The difficulty of this site is that its hydrophobic surface lies right beside a run of acidic side chains. Along the target's helices, an aspartate and glutamates border several leucines, so an antibody has to cover the leucines while leaving the carboxylates either water or a hydrogen-bond partner. The target is a DUF465 domain-containing protein from Acinetobacter, and the binder is an antibody Fv. All structures here are models, and every effect on binding is predicted from them rather than measured.

Target sequence: MNSKVMNKKLKHMFPEHRDLMCSLKQEDPHFAKLLIDHDELDREISHLELDPLNHIHENIEQLKRKKLRLKDQLYLILQKTAQINPQLE

Starting Fv: VH: EVQLVQSGAEVKKPGSSVKVSCKASGGSFIVSSISWVRQAPGQGLEWMGVILPVLETTNYAQKFQGRVTITADESTSTAYMELSSLRSEDTAVYYCARGGVYRRYFDYWGQGTLVTVSS VL: NFMLTQPHSVSESPGKTVTISCTRSSGSIGSSSVQWYQQRPGSAPTTVIYENSKRPSGVPDRFSGSIDSSSNSASLTISGLKTEDEADYYCQSYDSSLKAYVFGGGTKLTVL

Co-folded model of the target and the binder:
Amino acid sequence: MNSKVMNKKLKHMFPEHRDLMCSLKQEDPHFAKLLIDHDELDREISHLELDPLNHIHENIEQLKRKKLRLKDQLYLILQKTAQINPQLE
Amino acid sequence: EVQLVQSGAEVKKPGSSVKVSCKASGGSFIVSSISWVRQAPGQGLEWMGVILPVLETTNYAQKFQGRVTITADESTSTAYMELSSLRSEDTAVYYCARGGVYRRYFDYWGQGTLVTVSS
Amino acid sequence: NFMLTQPHSVSESPGKTVTISCTRSSGSIGSSSVQWYQQRPGSAPTTVIYENSKRPSGVPDRFSGSIDSSSNSASLTISGLKTEDEADYYCQSYDSSLKAYVFGGGTKLTVL
């Protein structure tokens, strides 16, 4: 079930850390939560951009900013983990 | 597999307050909306209000404005609904229901919490 | 703000088709999506139709939803009625000006 949850976009978001992302998702609950939040937020943004009945456009920019912050948090964890444990990449 | 698990039934006196909890598991808690919907015995569904944790916003039905407070605790993935100045008419089953930020429908419901207001 | 009006009850025989209406009092039915929820006695509601006509996974295709701008209403249609379809049914929409969810009054479906 977990392999289907890893979004294709997420796998390519940090290609240099692909294996580390998979292991951290399984072993680090905080990293896993950030991944889930990022994936769900990306889904909500995509629905807003495609939904012809959507009349609430001002929320999409707030959501995009939150998604970028989540991406930055993920990158920071990956970067620090790779520096401490370079063989985990 | 989102699940919403609510706190147990409560018996309250008129004039008091009740606080019902709704613990979410699965999915993203902050990227969801949690609404509270009540149902008096033999009656229909009545929307009370919503919280959107990612936007840090709440909205309440006009009928409950001033008596209802909806909060969320991200660290425990739990939403709360507090209803004050209780009256016998507030006797109902209280449901939490999950939706999305833009999705204006509920995809998951809690099991309901019976609140009985009696002397 | 608007109200959603449903018939109090409808009944039909097993194998037949029933339609439950949901009429919006002001503004266009098409300005927000309409959902339908099924509630069996003693249970929480479950979603049978969302976004006017879409079915969640596991909901049989004999459940269908539609909207009609000329009558300003939505409809839930259940074909091939089964005794397990006996429940209360609620429509729901959203008032974007009040940022509020609106439920219809509910319809008791009896399968005779």
């Amino acid at each position: 079930m977990n392999s289907k949850v890893m979004n294709k976009k997420l796998k390519h978001m940090f290609p240099e850390h692909r294996d580390l992302m998979c292991s951290l998702k399984q072993e680090d609950p905080h990293f896993a939560k950030l991944l889930i939040d990022h994936d769900e937020l990306d889904r909500e943004i995509s629905h807003l951009e495609l939904d012809p009945l959507n009349h609430i456009h001002e929320n999409i920019e707030q959501l995009k900013r939150k998604k970028l912050r989540l991406k930055d948090q993920l990158y920071l964890i990956l970067q620090k983990t790779a520096q401490i444990n370079p063989q985990l990449e | 597999e989102v699940q919403l698990v609510q706190s147990g039934a409560e018996v309250k006196k008129p004039g008091s307050s009740v606080k019902v909890s709704c613990k979410a598991s699965g999915g993203s808690f902050i990227v969801s909306s949690i609404s509270w919907v009540r149902q008096a015995p033999g009656q229909g569904l009545e929307w009370m209000g919503v919280i959107l944790p990612v936007l840090e916003t709440t909205n309440y039905a006009q009928k409950f404005q001033g008596r209802v407070t909806i909060t969320a605790d991200e660290s425990t993935s739990t939403a709360y609904m507090e209803l004050s100045s209780l009256r016998s008419e507030d006797t109902a089953v209280y449901y939490c229901a999950r939706g999305g930020v833009y999705r204006r429908y509920f995809d998951y419901w809690g099991q309901g919490t019976l609140v009985t207001v009696s002397s | 703000n608007f109200m959603l009006t449903q018939p109090h009850s409808v009944s039909e025989s097993p194998g037949k088709t029933v339609t439950i209406s949901c009429t919006r009092s002001s503004g266009s039915i098409g300005s927000s999506s309409v959902q339908w929820y099924q509630q069996r006695p003693g249970s929480a509601p479950t979603t049978v139709i969302y976004e006017n006509s879409k079915r969640p996974s596991g909901v049989p295709d004999r459940f269908s939803g539609s909207i009609d701008s000329s009558s300003n209403s939505a409809s839930l249609t259940i074909s091939g009625l089964k005794t397990e379809d006996e429940a209360d049914y609620y429509c729901q929409s959203y008032d974007s000006s009040l940022k509020a969810y609106v439920f219809g009054g509910g319809t008791k479906l009896t399968v005779l």

Antibody residues are marked VH or VL and numbered sequentially along each chain. In the starting model, VH Ser28, Ile30 and Val31 of CDR-H1 lie along the target helix from Asp37 to Glu44. VH Val54 and Leu55 of CDR-H2 cover the region around target Leu63, while CDR-H3 meets target Glu44, His47 and Leu48. Each variant is built on, and compared with, the best design so far, which is called the parent.

The first variant, VL Gly30Met, adds a side chain in CDR-L1, where the glycine has no stable contact with the target. It scores level with the parent. The methionine finds no lasting partner either, probably because it is too far from the interface, and the glycine stays.

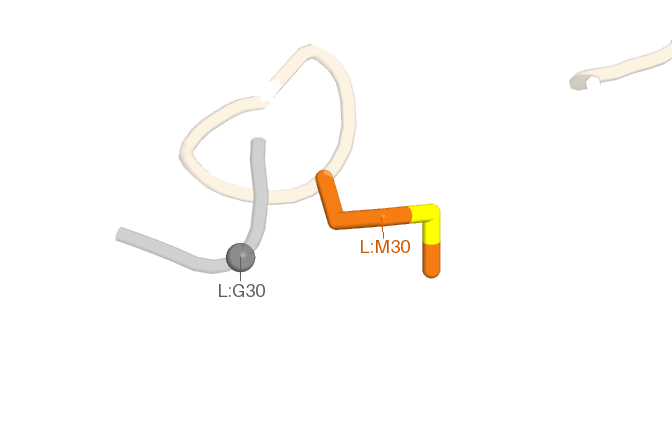
VL Gly30Met, with no target residue near enough to draw; close-ups show the old side chain in gray, the new one in orange and target residues in blue. In every panel, a dashed line is a polar contact in that particular model; the description keeps to bonds found in a majority of the models.

VH Val54Ile lengthens a CDR-H2 side chain that rests against target Leu63 and Lys66. This variant scores above the parent and replaces it. Isoleucine keeps both contacts and also reaches target Leu41, suggesting that the extra carbon fills spare room in the hydrophobic patch. Other contacts shift too: VH Tyr102 gains hydrogen bonds to target Glu44 and Asn59 and trades packing against His47 for Ile56, while VH Val31 loses touch with target Glu44.

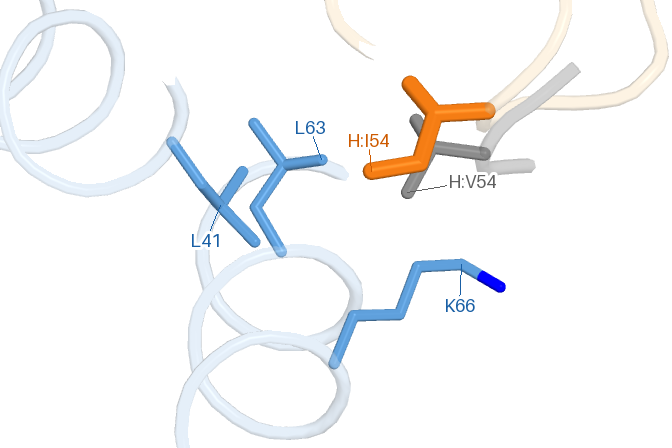
VH Val54Ile beside target Leu41, Leu63 and Lys66.

In CDR-H1, VH Ile30Leu moves the branch point of a side chain that lies against target Asp37. The result scores above the parent, so the leucine is carried forward with VH Ile54. It touches the same aspartate, and the contacts alone do not explain the gain.

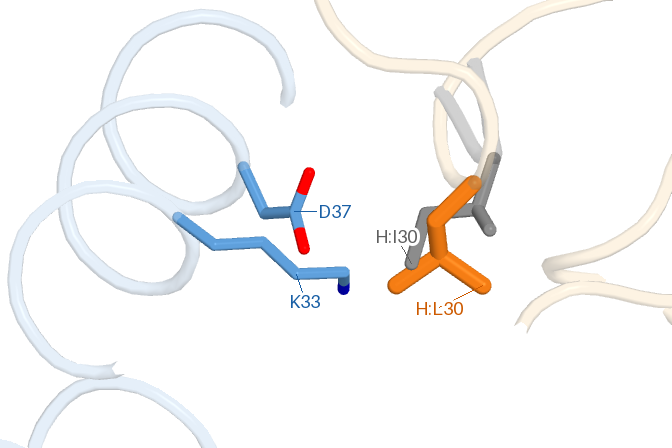
VH Ile30Leu with target Lys33 and Asp37.

VH Ile54Trp puts an indole where the parent's isoleucine contacts target Leu41 and Lys66, with a hydrogen bond from its backbone to that lysine. The variant scores far below the parent. No reliable pose emerges, so there are no new contacts to interpret. A plausible reading is that a space able to take one more carbon cannot take a fused ring system.

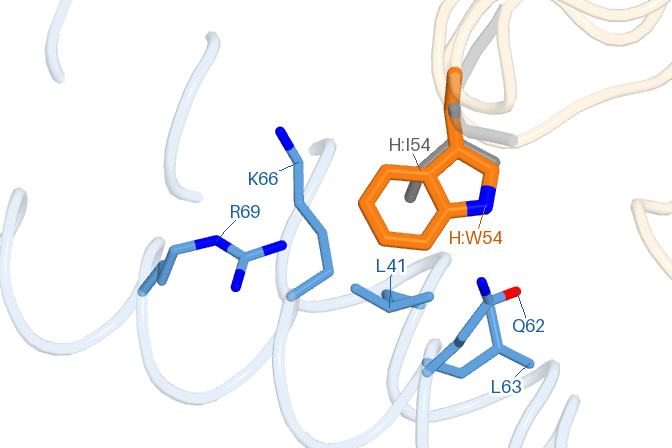
VH Ile54Trp, with target residues including Leu41, Leu63 and Lys66.

VH Val101Ile enlarges a CDR-H3 residue that leans on target Glu44 and hydrogen-bonds to it through the main chain. It scores about the same as the parent, which is retained. The isoleucine touches target Glu44 and Leu63, but the backbone bonds from VH positions 101 and 102 to Glu44 disappear, as does the contact of VH Arg103 with target His47. The added packing may simply offset those losses.

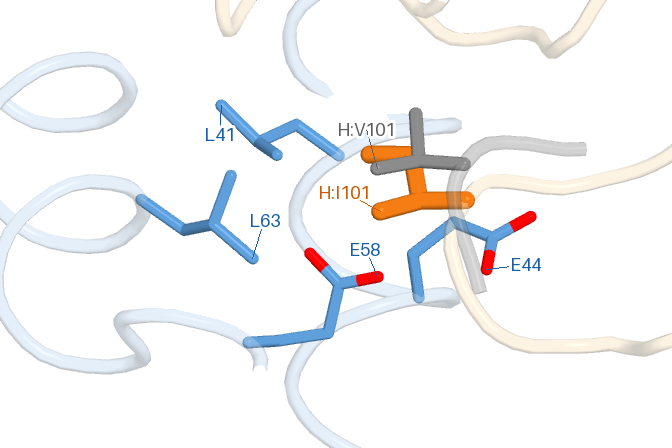
VH Val101Ile among target Leu41, Glu44, Glu58 and Leu63.

VH Val31Gly removes the CDR-H1 side chain that sits across target Asp37, Glu40 and Leu41. This one scores far below the parent, and the antibody cannot be placed on the target with confidence. Glycine offers no side-chain packing and makes a loop more flexible, and either effect could be responsible.

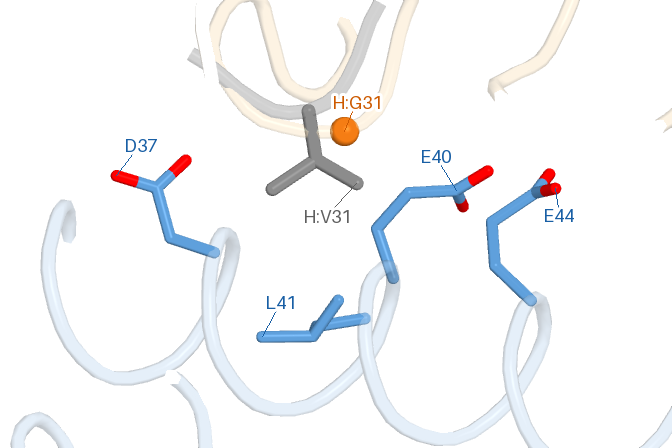
VH Val31Gly with target Asp37, Glu40, Leu41 and Glu44.

Nearby, VH Ser28Arg replaces a serine that hydrogen-bonds to target Asp37 and fits against Ile36 and Glu40. The arginine variant scores far below the parent and yields no dependable binding mode. Although a positive charge complements this acidic stretch in principle, the position seems to need a short side chain close to the helix.

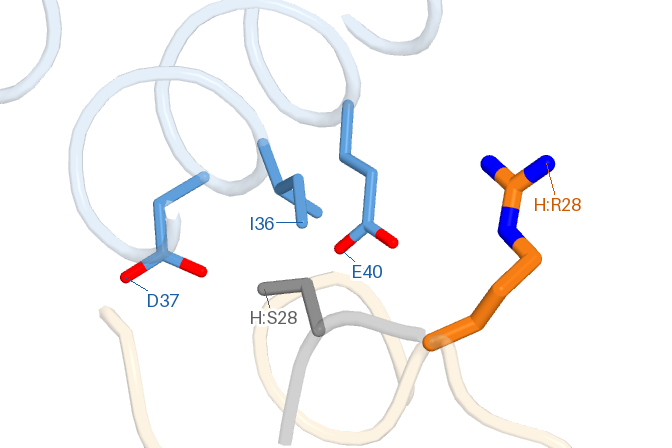
VH Ser28Arg beside target Ile36, Asp37 and Glu40.

VH Ile54Asp introduces a carboxylate where isoleucine meets target Leu41 and Lys66. It scores far below the parent, with the pose left uncertain. An aspartate could conceivably pair with the lysine, but the loss of nonpolar packing and the cost of stripping water from a charge beside leucine probably outweigh that.

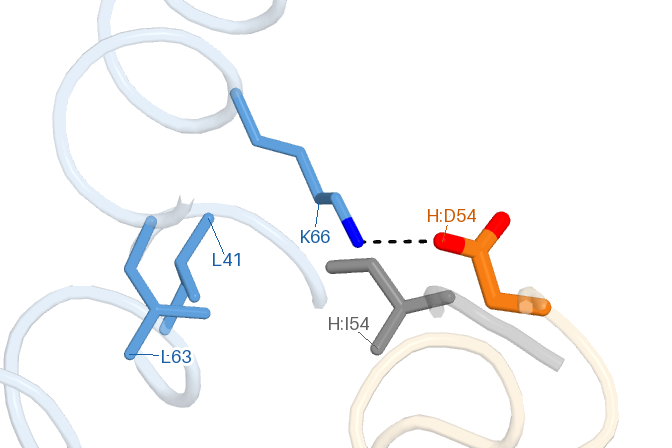
VH Ile54Asp with target Leu41, Leu63 and Lys66.

VH Ser28Tyr keeps a hydroxyl but mounts it on a ring, at the position where serine bonds to target Asp37 between Ile36 and Glu40. The variant scores far below the parent, and its geometry is too uncertain to read. Tyrosine holds its hydroxyl much farther from the backbone, and together with the arginine result this suggests a limit on size.

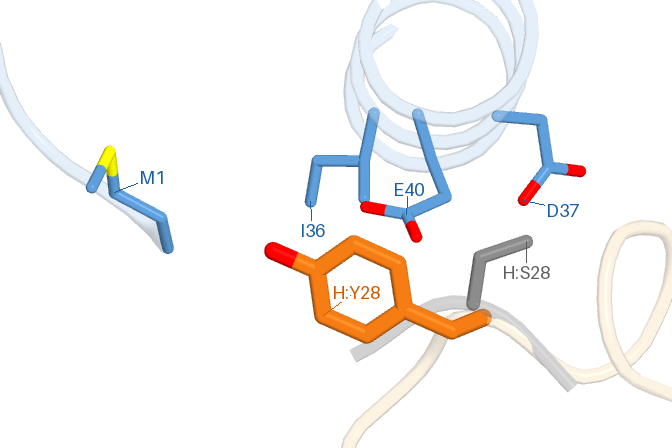
VH Ser28Tyr with target Met1, Ile36, Asp37 and Glu40.

In CDR-H3, VH Gly100Tyr adds a ring to a residue that only grazes target Glu44. It scores on a par with the parent and is not kept. The tyrosine merely brushes target Glu40 and Glu44, so there appears to be room for it but little to gain.

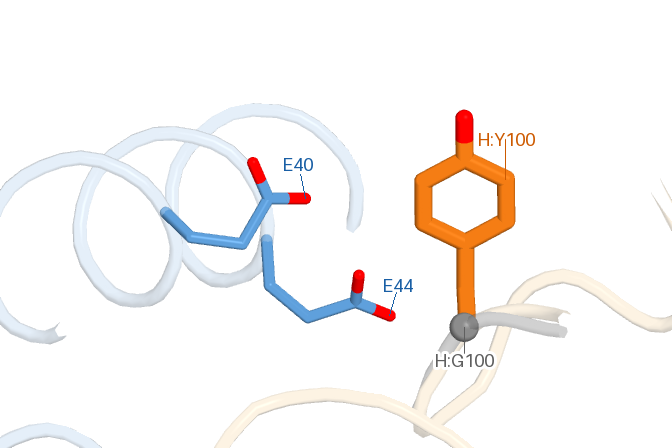
VH Gly100Tyr near target Glu40 and Glu44.

VH Arg103Val removes a CDR-H3 charge that, in the parent, lies against target His47 and close to the similarly charged Arg43. The variant scores neither above nor below the parent to any clear degree, and arginine remains. Valine makes only a glancing contact with target Glu44. Relief of repulsion may balance the lost packing, or this side chain may contribute little.

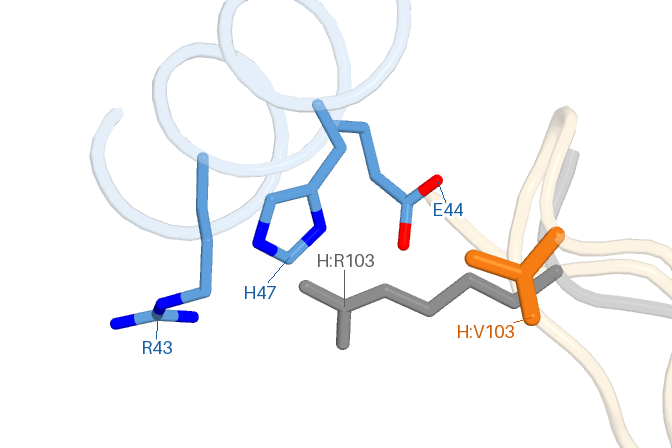
VH Arg103Val with target Arg43, Glu44 and His47.

VH Val31Asn puts a polar group of similar size in place of the valine over target Asp37, Glu40 and Leu41. It scores far below the parent. The asparagine still touches Glu40 and Leu41 and forms a hydrogen bond to the backbone of Asp37, and VH Ile54 picks up target Leu63. However, VH Val101 loses its backbone bond to target Glu44, and VH Arg103 leaves target His47. The new bond apparently cannot pay for these losses and for seating an amide against a leucine.

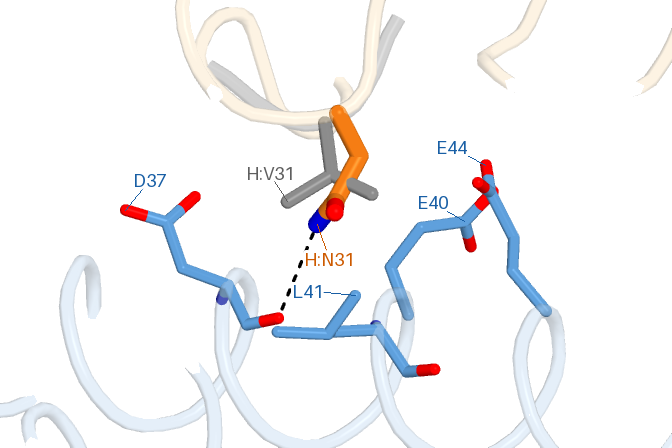
VH Val31Asn against target Asp37, Glu40, Leu41 and Glu44.

VH Tyr102Gly strips the ring from a CDR-H3 residue that contacts target Leu48 and bonds through its backbone to Glu44. The variant scores above the parent and becomes the new one. Glycine gives up the Leu48 contact, but its backbone now hydrogen-bonds to both target Glu44 and His47. Its small size and wider range of backbone angles probably let the loop settle closer to these polar groups.

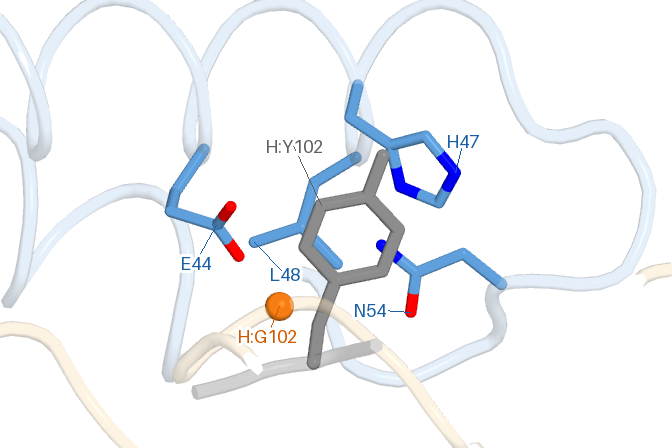
VH Tyr102Gly with target Glu44, His47, Leu48 and Asn54.

VH Gly102Trp places a larger aromatic at that position, where the glycine backbone bonds to target Glu44 and His47. This scores below the parent. Tryptophan reaches target Leu48 and Leu63, but both hydrogen bonds are gone and VH Val101 no longer rests on target Glu44. Here the main-chain interactions seem to be worth more than extra hydrophobic contact.

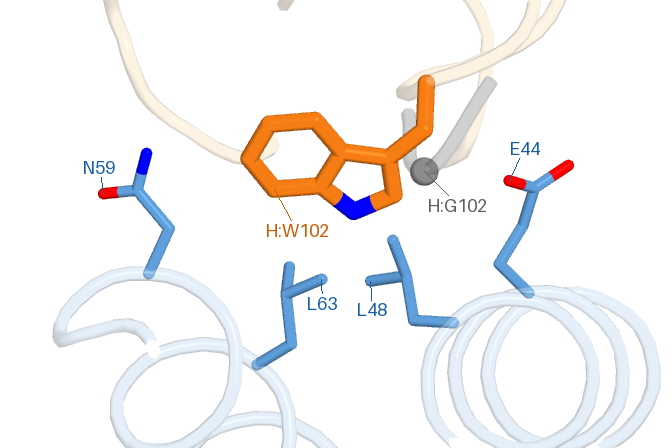
VH Gly102Trp among target Glu44, Leu48, Asn59 and Leu63.

VH Thr57Ile changes a CDR-H2 residue with no persistent target partner. The variant scores essentially even with the parent, so threonine is retained. Isoleucine just skims target Asn59, consistent with a position on the rim of the interface.

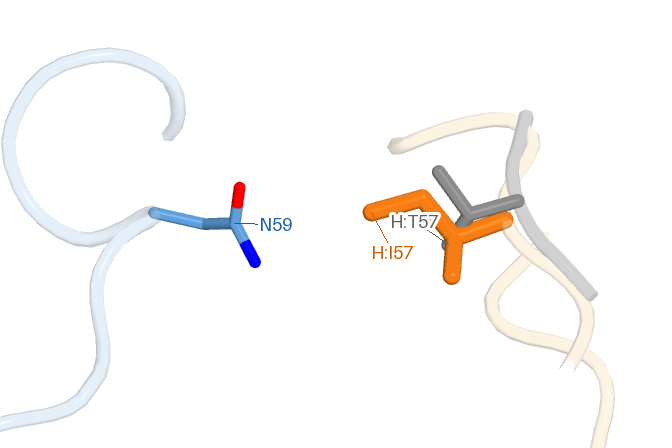
VH Thr57Ile near target Asn59.

VH Gly102Arg brings a long, positive side chain to the glycine that bonds with target Glu44 and His47. It scores far below the parent. Arginine keeps the backbone bond to Glu44 and touches Leu48, and VH Arg103 gains a salt bridge to target Glu40, but the bond to His47 is lost. Tyrosine and tryptophan also lack that bond, which supports a preference for glycine, though the contacts do not explain why arginine costs so much.

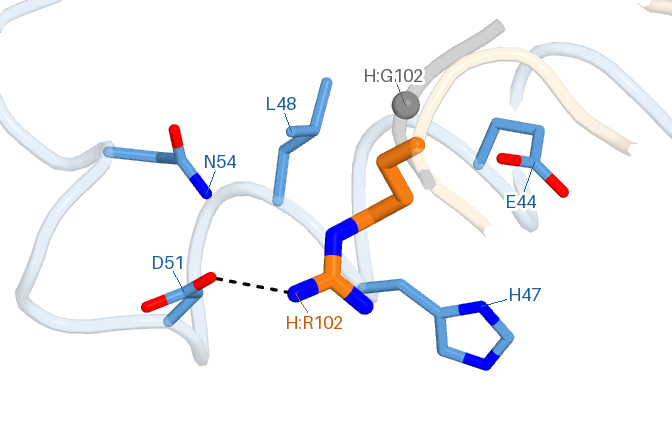
VH Gly102Arg, with target residues including Glu44, His47 and Leu48.

VH Val31Trp greatly enlarges a side chain that now contacts target Asp37, Glu40, Leu41 and Glu44. The variant scores far below the parent. The indole lies against target Glu40, Leu41, Glu44 and Leu63, and the antibody shifts on the target. CDR-H3 picks up new hydrogen bonds, from VH Gly102 to the backbone of target Ile56 and from VH Arg104 to that of Leu53, while VH Ser28 loses its hold on target Asp37 and Glu40. The ring probably levers CDR-H1 out of its seat.

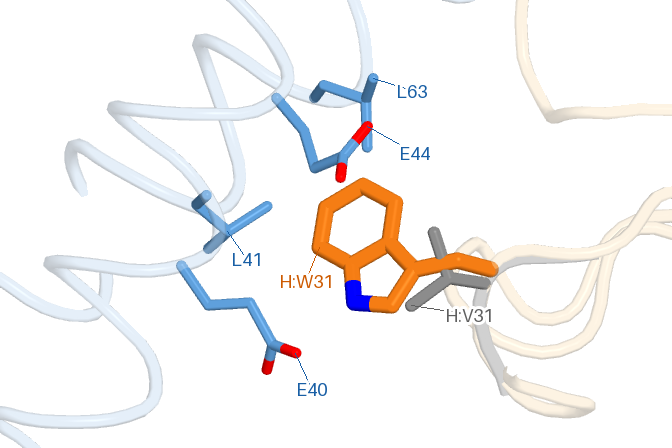
VH Val31Trp, with the parent laid onto the new pose, beside target Glu40, Leu41, Glu44 and Leu63.

The best design overall is VH Ile30Leu/Val54Ile/Tyr102Gly, with VL unchanged. It scores far above the starting Fv, and its interface is predicted with confidence.

Final Fv: VH: EVQLVQSGAEVKKPGSSVKVSCKASGGSFLVSSISWVRQAPGQGLEWMGVILPILETTNYAQKFQGRVTITADESTSTAYMELSSLRSEDTAVYYCARGGVGRRYFDYWGQGTLVTVSS VL: NFMLTQPHSVSESPGKTVTISCTRSSGSIGSSSVQWYQQRPGSAPTTVIYENSKRPSGVPDRFSGSIDSSSNSASLTISGLKTEDEADYYCQSYDSSLKAYVFGGGTKLTVL

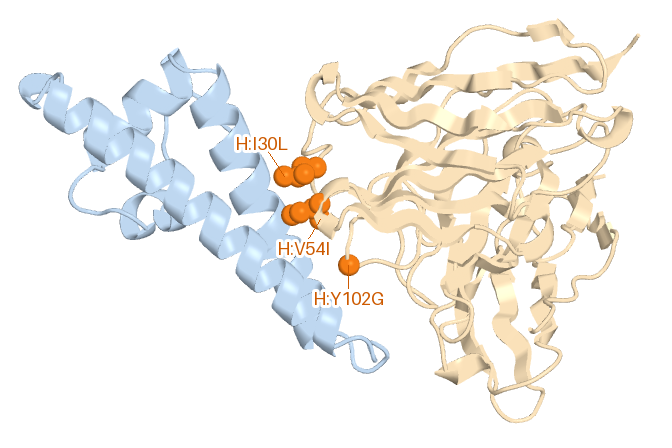
The final complex, with the target in pale blue, the Fv in pale orange and the side chains that differ from the start as orange spheres.

Against this target, the predictions favor compact aliphatic side chains over the leucines. VH position 31 is best served by valine, which spans target Asp37, Glu40, Leu41 and Glu44; removing it, making it polar or greatly enlarging it is costly. VH position 54 favors isoleucine over valine against target Leu41 and Lys66, and tolerates neither tryptophan nor aspartate. Leucine is preferred to isoleucine at VH position 30, for reasons that remain unclear.

Along the acidic helix, the predictions favor small residues that hydrogen-bond at close range: serine at VH position 28 for target Asp37, and glycine at VH position 102 for target Glu44 and His47. Beside that glycine, VH position 101 accepts valine or isoleucine. The final model also has VH Leu55 against target Asn59, Gln62 and Leu63, salt bridges from VH Arg98 to target Glu40 and from VH Glu74 to target Lys33, and a hydrogen bond from VL Glu51 to target His47, although no variant tests these.

The mutations tried at VH positions 57, 100 and 103 and VL position 30 make little difference. What the models disfavor is bulk at VH positions 28, 31, 54 and 102, and that includes arginine at 28 or 102, however well its charge seems to match the target.